The chemical problem at this site is how to cover exposed hydrophobic side chains while accommodating the polar and charged groups among them. The target is a Roadblock/LAMTOR2 domain-containing protein from Simonsiella muelleri, possibly a single domain of it, and the binder is a 78-residue minibinder.

Target sequence: MSRFPKAIDILSQIQELEGAIIFNFSTKEILGKITREIDLTAVVDILSTTVKHHQNLICELELLDMIEQTLITSNSYYHITYIVPQFDNVAVHAVVSRYTMLPYTIKMLEDAVYSMR

Starting binder sequence: GPEDPEIVLEVIRAETGEVVLSSRIRIPADASPERIERAKKAARKLARSLAKLFYKIVSQEEGEEEGKFYIRVFVEPN

The predicted pose of the binder on its target:
Amino acid sequence: MSRFPKAIDILSQIQELEGAIIFNFSTKEILGKITREIDLTAVVDILSTTVKHHQNLICELELLDMIEQTLITSNSYYHITYIVPQFDNVAVHAVVSRYTMLPYTIKMLEDAVYSMR
Amino acid sequence: GPEDPEIVLEVIRAETGEVVLSSRIRIPADASPERIERAKKAARKLARSLAKLFYKIVSQEEGEEEGKFYIRVFVEPN
């Protein structure tokens, strides 16, 4: 079951959500998930590697604080990754339809992240 | 500005030439050449892992155009 039931409840309210996963990108442990049209379980290894490579890229180029959010736009989806600041090595990845109201979706993702205790 | 050097990641459907994912990362003016090369190495790994999330990689190309370093990963459906 999910370690973060409130976060899962908030994420579930995103109507255009296709899938979401809460995971530890160091250990690859799945801490929660929502599967609609896209099941992210099979790609948790790749998602974890992707977060690590992104952090390495940012580290090499900038002297900045922690990454909070990334948005990758494809033809069919927005792919949104949030680093969860309250926990070491925890991220949320959500895939949403391009038809979503993006500012609303980002706000819902933020609410889910900050609900994690 | 818009003339700043960048690393540009593109995931491209091999059959059609359609860019299905893209990202741009600006290179700070004070980045050393050594750090830029490490960043390019990380960017190559990032581009491949992004492509593998939803696609099968067919090939990869790199090039420099107008001060921007392009990493292009060509893909097909899984």
């Amino acid at each position: 079951m999910s370690r973060f039931p409130k976060a899962i409840d908030i994420l579930s309210q995103i109507q255009e959500l296709e899938g979401a996963i809460i995971f530890n990108f160091s250990t690859k442990e799945i801490l929660g998930k929502i599967t609609r049209e896209i099941d992210l379980t099979a790609v948790v290894d790749i998602l974890s590697t992707t977060v690590k490579h992104h952090q390495n890229l940012i580290c090499e180029l900038e002297l900045l604080d922690m990454i909070e959010q990334t948005l990758i736009t494809s033809n069919s989806y927005y792919h949104i990754t949030y680093i969860v600041p309250q926990f070491d090595n925890v991220a949320v990845h959500a895939v949403v339809s391009r038809y979503t109201m993006l500012p609303y979706t980002i706000k819902m993702l933020e609410d889910a992240v900050y609900s994690m205790r | 500005g818009p003339e700043d050097p960048e690393i540009v990641l593109e995931v491209i459907r091999a059959e059609t030439g359609e860019v299905v994912l893209s990202s741009r990362i600006r290179i700070p003016a004070d980045a050393s050449p050594e750090r830029i090369e490490r960043a390019k190495k990380a960017a190559r790994k990032l581009a491949r892992s992004l492509a593998k999330l939803f696609y099968k990689i067919v090939s990869q190309e790199e090039g420099e155009e107008e001060g921007k370093f392009y990493i292009r990963v060509f893909v097909e459906p899984n």

The binder lays its helix along a target helix running from I46 to L61, while its second strand lies near the target's I72 and S74. All structures and binding effects here, however believable, are computed rather than measured. Each round is compared with the baseline, the best design so far.

Round 1 changes R to P at position 24, in the binder's second strand, where the arginine has no lasting contact with the target. Predicted affinity is diminished relative to the baseline, and the variant cannot be placed reliably on the target. Proline lacks a backbone NH and restricts the chain, so it probably disturbs the strand.

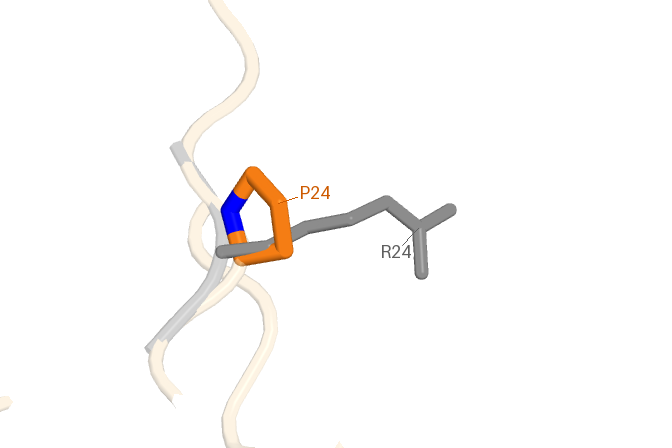
R to P at position 24, with no target residue near enough to draw; close-ups show the old side chain in gray, the new one in orange and target residues in blue. Only one of the repeated predictions is pictured each time, with dashes for its possible hydrogen bonds; the text counts only contacts that most of the models share.

Round 2 changes A to V at position 31, a loop residue that makes no regular contact with the target. Predicted affinity increases greatly, and this variant becomes the baseline. V31 reaches the target's L61, which the binder's P28 no longer touches. The binder's L50 also meets the target's I72, and its D30 comes near the like-charged target E62. The likely source of the gain is that valine's extra methyl groups help bury the exposed leucine.

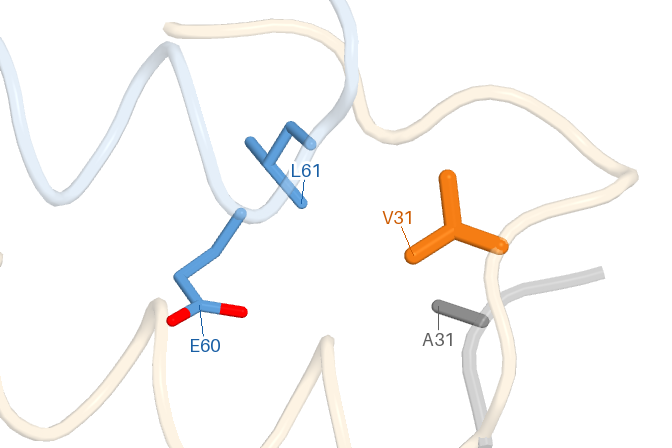
A to V at position 31, beside the target's E60 and L61.

Round 3 changes E to L at position 3, in the binder's opening loop and off the interface. The variant's modelled grip is about as tight as before, so the baseline stands. Leucine also stays clear of the target, and presumably has nothing there to bury itself against.

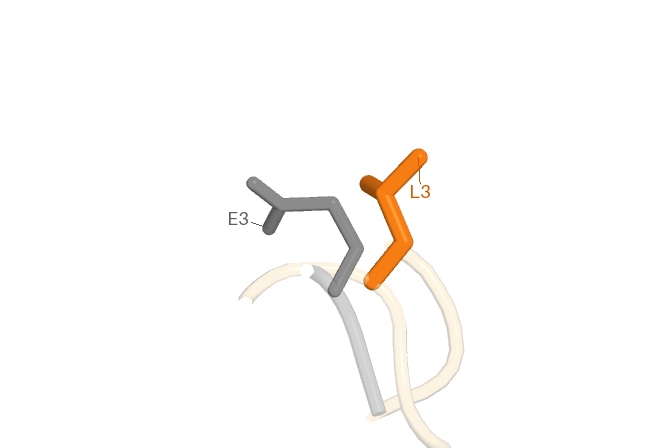
E to L at position 3, with no target residue in range.

Round 4 changes P to V at position 5, another loop residue without a persistent partner on the target. Set against the baseline, the computed affinity comes out far behind, and no dependable complex emerges. The contacts do not explain this, though proline's rigidity may help organize the start of the binder's first strand.

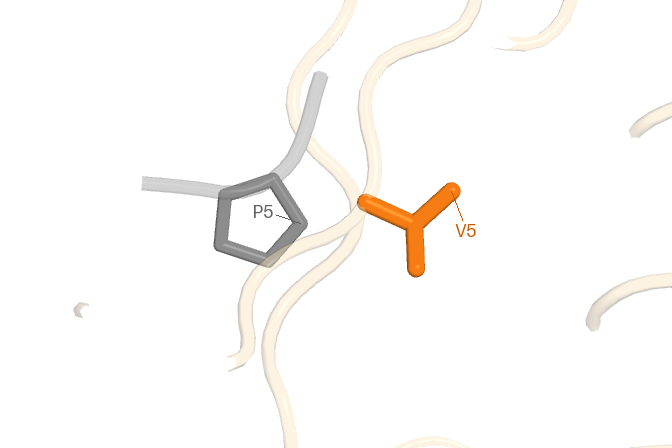
P to V at position 5, with no target residue close enough to show.

Round 5 combines V to A at position 20, P to D at position 28 and L to A at position 46. The strand valine grazes the target's T73 and S74, the loop proline rests on its L63, and the helix leucine lies against its T50, H53 and H54. This binder is predicted to engage the target far less tightly than the baseline does, and its placement is uncertain. Trimming hydrophobic side chains and putting a charge beside a leucine could each hurt, but the effects cannot be separated.

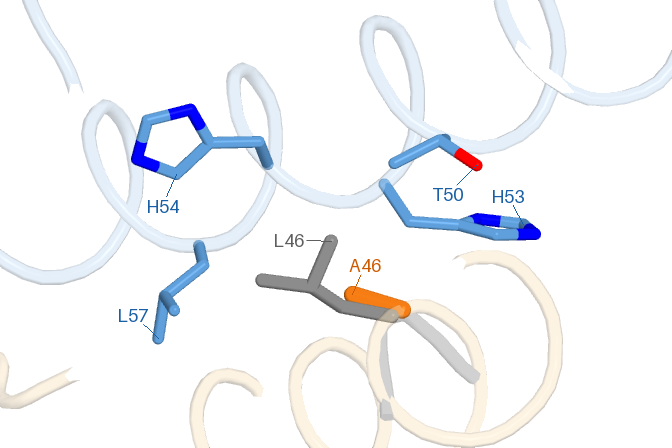
L to A at position 46, overlaid on the earlier design's pose, with the target's T50, H53, H54 and L57.

Round 6 changes L to I at position 21, where the binder's strand touches the target's I72. The prediction is a binder roughly on par with the baseline, which is kept. Isoleucine preserves that contact, although the binder's L50 loses its own with I72. Either branching pattern seems to suit this hydrophobic spot.

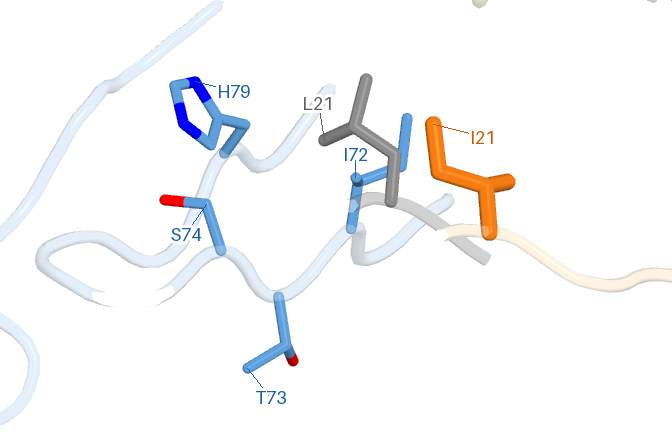
L to I at position 21, near the target's I72, T73, S74 and H79.

Round 7 changes R to D at position 26, a strand residue that only skims the target's L61 and L63. Predicted affinity is essentially retained, and the baseline is unchanged. Aspartate skims the same leucines. Reversing the charge probably matters little because the side chain remains largely in solvent.

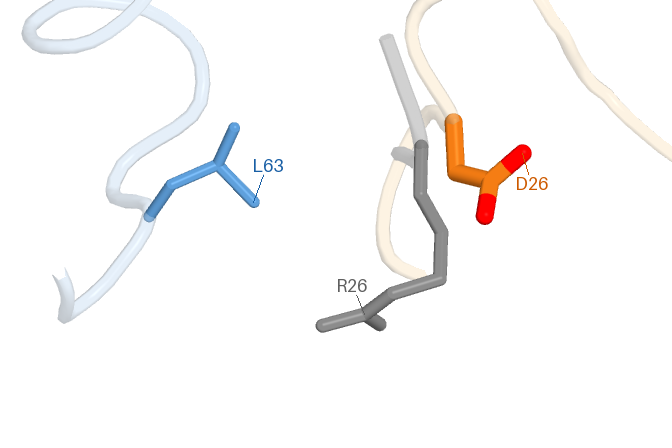
R to D at position 26, near the target's L63.

Round 8 makes three helix replacements: R to N at position 35, A to Q at position 42 and F to W at position 54. The arginine hydrogen-bonds to the backbone of the target's C59 and E60 and forms salt bridges with its E60 and E62. The alanine touches the target's N56 and L57, and the phenylalanine its H79. Computed affinity is approximately maintained, and the replacements are not adopted.

N35 gives up the salt bridges but hydrogen-bonds to the target's E60 backbone and E62. Q42 adds a hydrogen bond to the target's N56, W54 still meets H79, and the binder's D30 no longer crowds E62. Gains and losses may cancel, or each may be small.

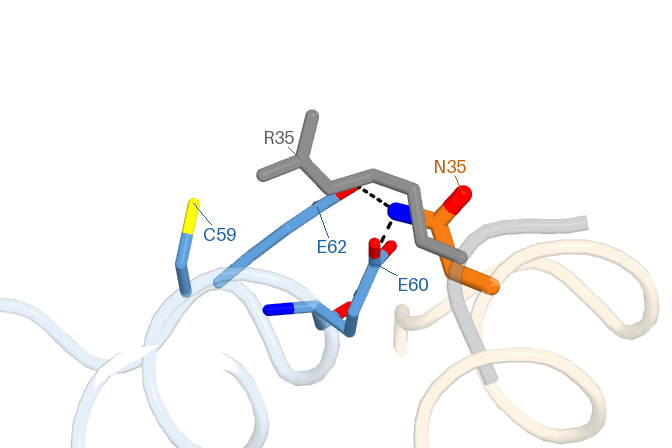
R to N at position 35, with the target's C59, E60 and E62.

Round 9 changes A to G at position 47, a helix residue that does not engage the target. The predicted grip is neither appreciably tighter nor looser, so the baseline holds. Glycine makes no contact either. It usually destabilizes a helix, but any such cost does not show here.

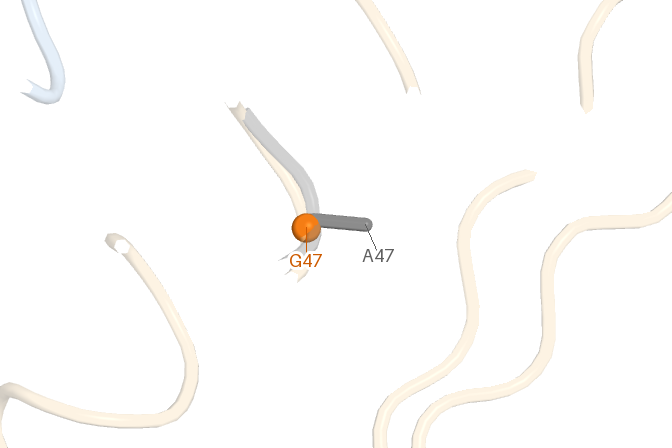
A to G at position 47, with no target residue nearby to draw.

Round 10 changes L to Q at position 46, the helix leucine facing the target's T50, H53 and H54. Modelled affinity comes out about even with the baseline, which stays. Glutamine loses T50 but lies against both histidines and hydrogen-bonds to H54. Histidine offers both a flat ring and polar nitrogens, which may be why either side chain serves.

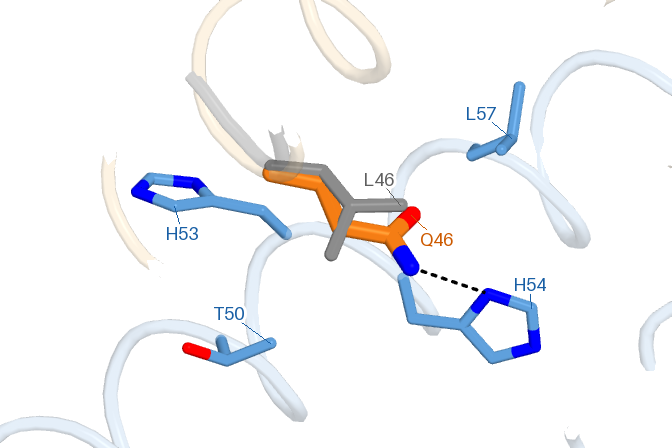
L to Q at position 46, facing the target's T50, H53, H54 and L57.

Round 11 combines L to A at position 21, R to W at position 35 and L to R at position 53. The binder's L21 touches the target's I72, its R35 pairs with the target's E60 and E62, and its L53 covers the target's V43, I46 and L47. The variant is expected to bind far less tightly than the baseline, and no trustworthy arrangement is found. Putting a charge on a hydrophobic patch is one plausible cause, but the shortened strand residue and the lost salt bridges are also candidates.

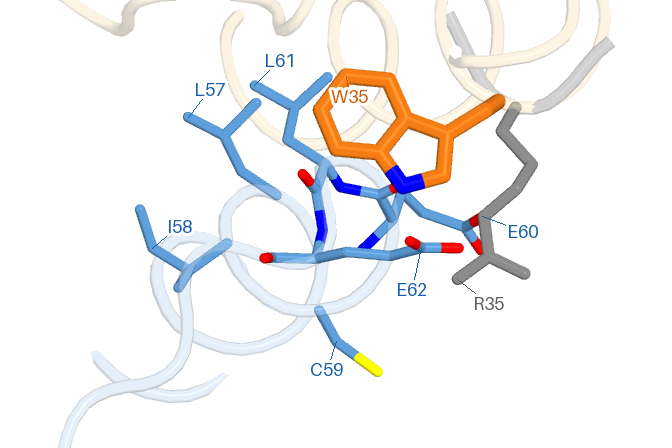
R to W at position 35, superposed on the earlier design's pose, with the target's L57 through E62.

Round 12 changes S to K at position 22, a strand residue in glancing contact with the target's L71. The computed result is a binder about level with the baseline, and the serine stays. Lysine finds no lasting partner, while the binder's K52 settles against the target's I46. The side chain at position 22 appears to contribute little.

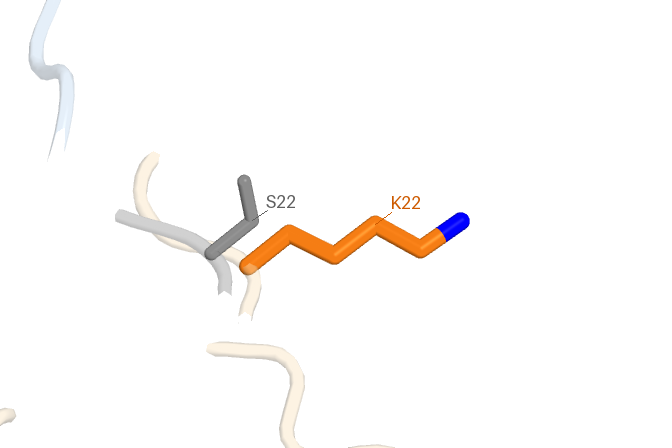
S to K at position 22, with no target residue within drawing range.

Round 13 changes A to V at position 39, where the binder's helix meets the target's L61. Predicted affinity is greatly diminished, and the model offers no convincing complex. The same replacement helps in the loop at position 31, but here alanine already touches the leucine. A branched side chain probably has no room, and valine is also less suited to a helix.

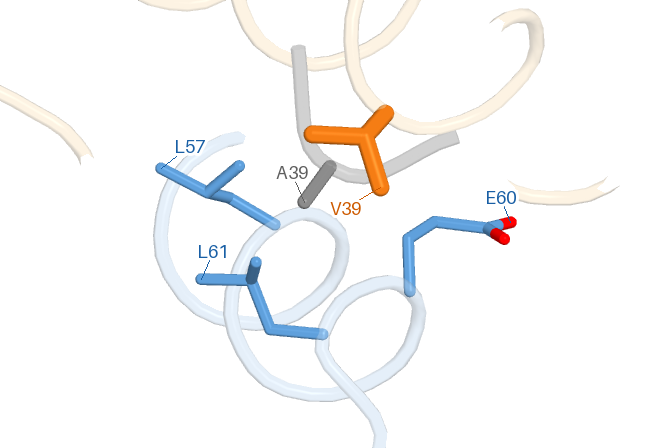
A to V at position 39, among the target's L57, E60 and L61.

Round 14 changes S to L at position 49, a helix serine that sits against the target's T50 and hydrogen-bonds to it. Relative to the baseline, modelled affinity decreases sharply, and the binding geometry is left unresolved. Leucine cannot make the hydrogen bond and likely crowds the closely spaced helices.

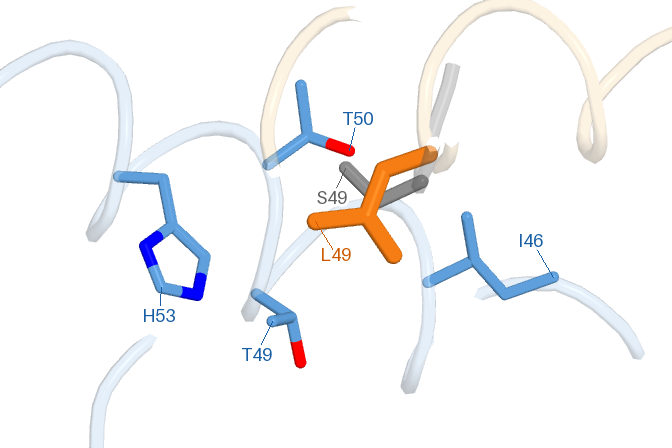
S to L at position 49, with the target's I46, T49, T50 and H53.

Round 15 combines R to N at position 38, K to T at position 45 and S to N at position 49. In the binder's helix, the arginine forms a salt bridge with the target's E60, the lysine lies along its H53, and the serine bonds to its T50. The predicted grip is much looser than before.

N38 and T45 keep their neighbours, but the salt bridge is gone, and N49 turns from T50 to the target's I46 and T49, hydrogen-bonding to the latter. The binder's R35 loses its bond to the target's E60 backbone, and its L53 leaves the target's V43. These scattered losses suggest a shifted helix, though no single replacement can be blamed.

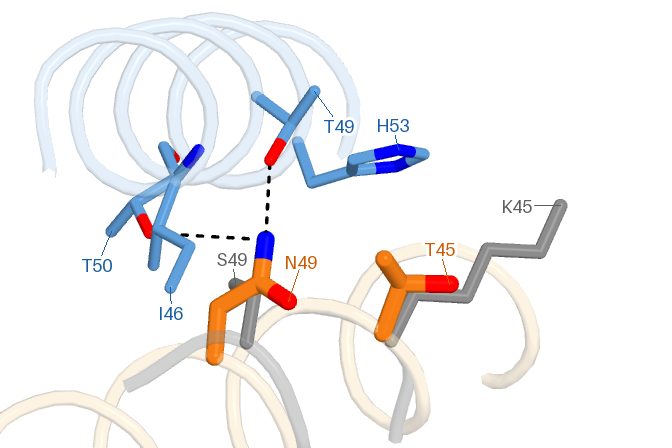
S to N at position 49 and K to T at position 45, with the target's I46, T49, T50 and H53.

Round 16 changes A to V at position 43, a helix alanine resting against the target's L57. Computed affinity falls far behind the baseline's, and the variant has no well-defined position on the target. As at position 39, the likely reason is a space that fits a methyl group and little more.

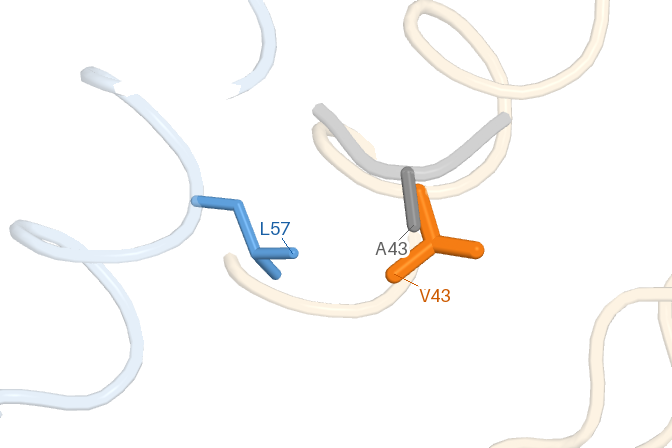
A to V at position 43, next to the target's L57.

Round 17 combines A to F at position 39, K to H at position 45 and S to Y at position 49. The old residues touch the target's L61, H53 and T50, respectively. This binder is predicted to hold the target far less tightly than the baseline does, and it cannot be docked with any certainty. Crowding is a reasonable inference, since positions 39 and 49 each fare badly with smaller additions, but the individual shares are unknown.

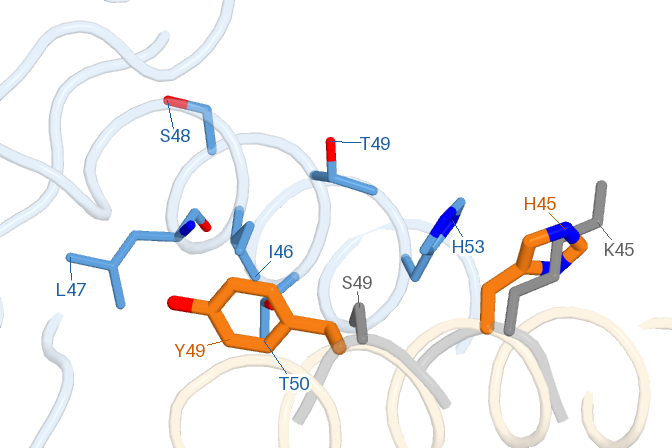
S to Y at position 49 and K to H at position 45, laid onto the earlier design's pose, with the target's I46 through T50 and H53.

Round 18 makes three helix replacements: L to A at position 50, K to E at position 52 and Q to N at position 60. The leucine touches the target's T50 and I72, the lysine brushes its I46, and the glutamine has no regular partner. The prediction is a plainly tighter binder, and all three replacements enter the baseline.

A50 only grazes the target's T50 and I72, E52 rests against its I46, and N60 remains off the interface. The binder's S22 gains a backbone-to-backbone hydrogen bond with the target's T73, its L21 reaches S74, and its I7 reaches L61. The binder's F54 leaves the target's H79, and its D30 moves clear of E62. Removing bulk may let the strands pair more closely, but no variant isolates the cause.

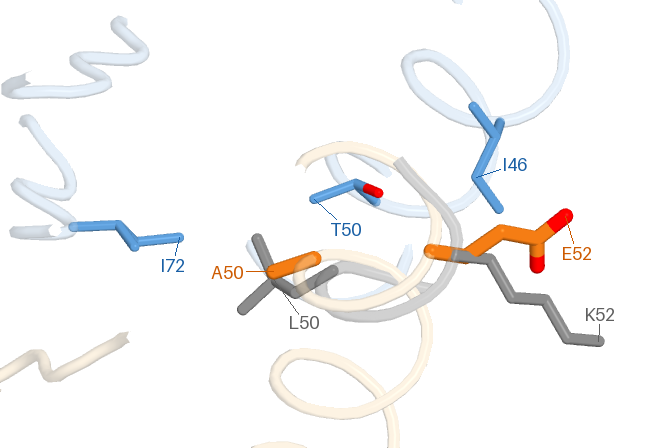
L to A at position 50 and K to E at position 52, with the target's I46, T50 and I72.

Round 19 combines I to P at position 27, R to Q at position 38 and E to I at position 52. The loop isoleucine touches the target's L61, the arginine forms a salt bridge with its E60, and the glutamate lies against its I46. Predicted affinity is greatly diminished from the baseline.

Each new residue keeps the same neighbour, but the salt bridge disappears. The binder's I7 leaves the target's L61, its L21 leaves S74, and its E18 loses a hydrogen bond to N75, although its F54 regains H79. Proline may reshape the loop, and the lost charge may matter too, as round 15 also hints.

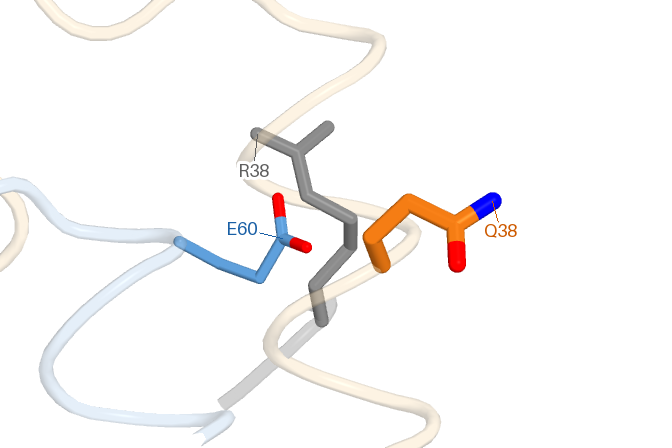
R to Q at position 38, beside the target's E60.

The best design overall is that of round 18, predicted to bind far better than the start. It carries A to V at position 31, L to A at position 50, K to E at position 52 and Q to N at position 60.

Final binder sequence: GPEDPEIVLEVIRAETGEVVLSSRIRIPADVSPERIERAKKAARKLARSAAELFYKIVSNEEGEEEGKFYIRVFVEPN

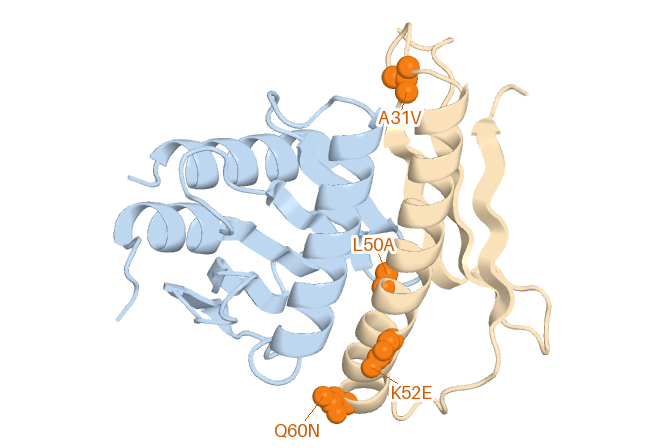
The whole final complex, with the target in pale blue, the binder in pale orange and the side chains that differ from the start as orange spheres.

The predictions favor a binder that surrounds the target's L61 with hydrophobic groups, here I7, I27, V31 and A39, and keeps a close fit between the helices. That fit calls for alanine at binder positions 39 and 43, against the target's L61 and L57, and serine at position 49, bonded to the target's T50. Alanine at position 50 belongs to the best design, though it is only tried alongside other replacements.

The favored design also covers the target's V43, I46 and L47 with the binder's L53, and the target's I72 with a branched hydrophobic residue at position 21. Its second strand hydrogen-bonds to the backbone of the target's L71 and T73. Leucine or glutamine at position 46 suits the target's histidines. Arginines at positions 35 and 38 complement the target's acidic E60 and E62, although position 35 accepts asparagine in one combination, and the case for position 38 rests on combined replacements.

What the predictions disfavor is added bulk at binder positions 39, 43 and 49, proline in the strand at position 24, and valine in place of the proline at position 5. Those last two show that a residue can matter without touching the target.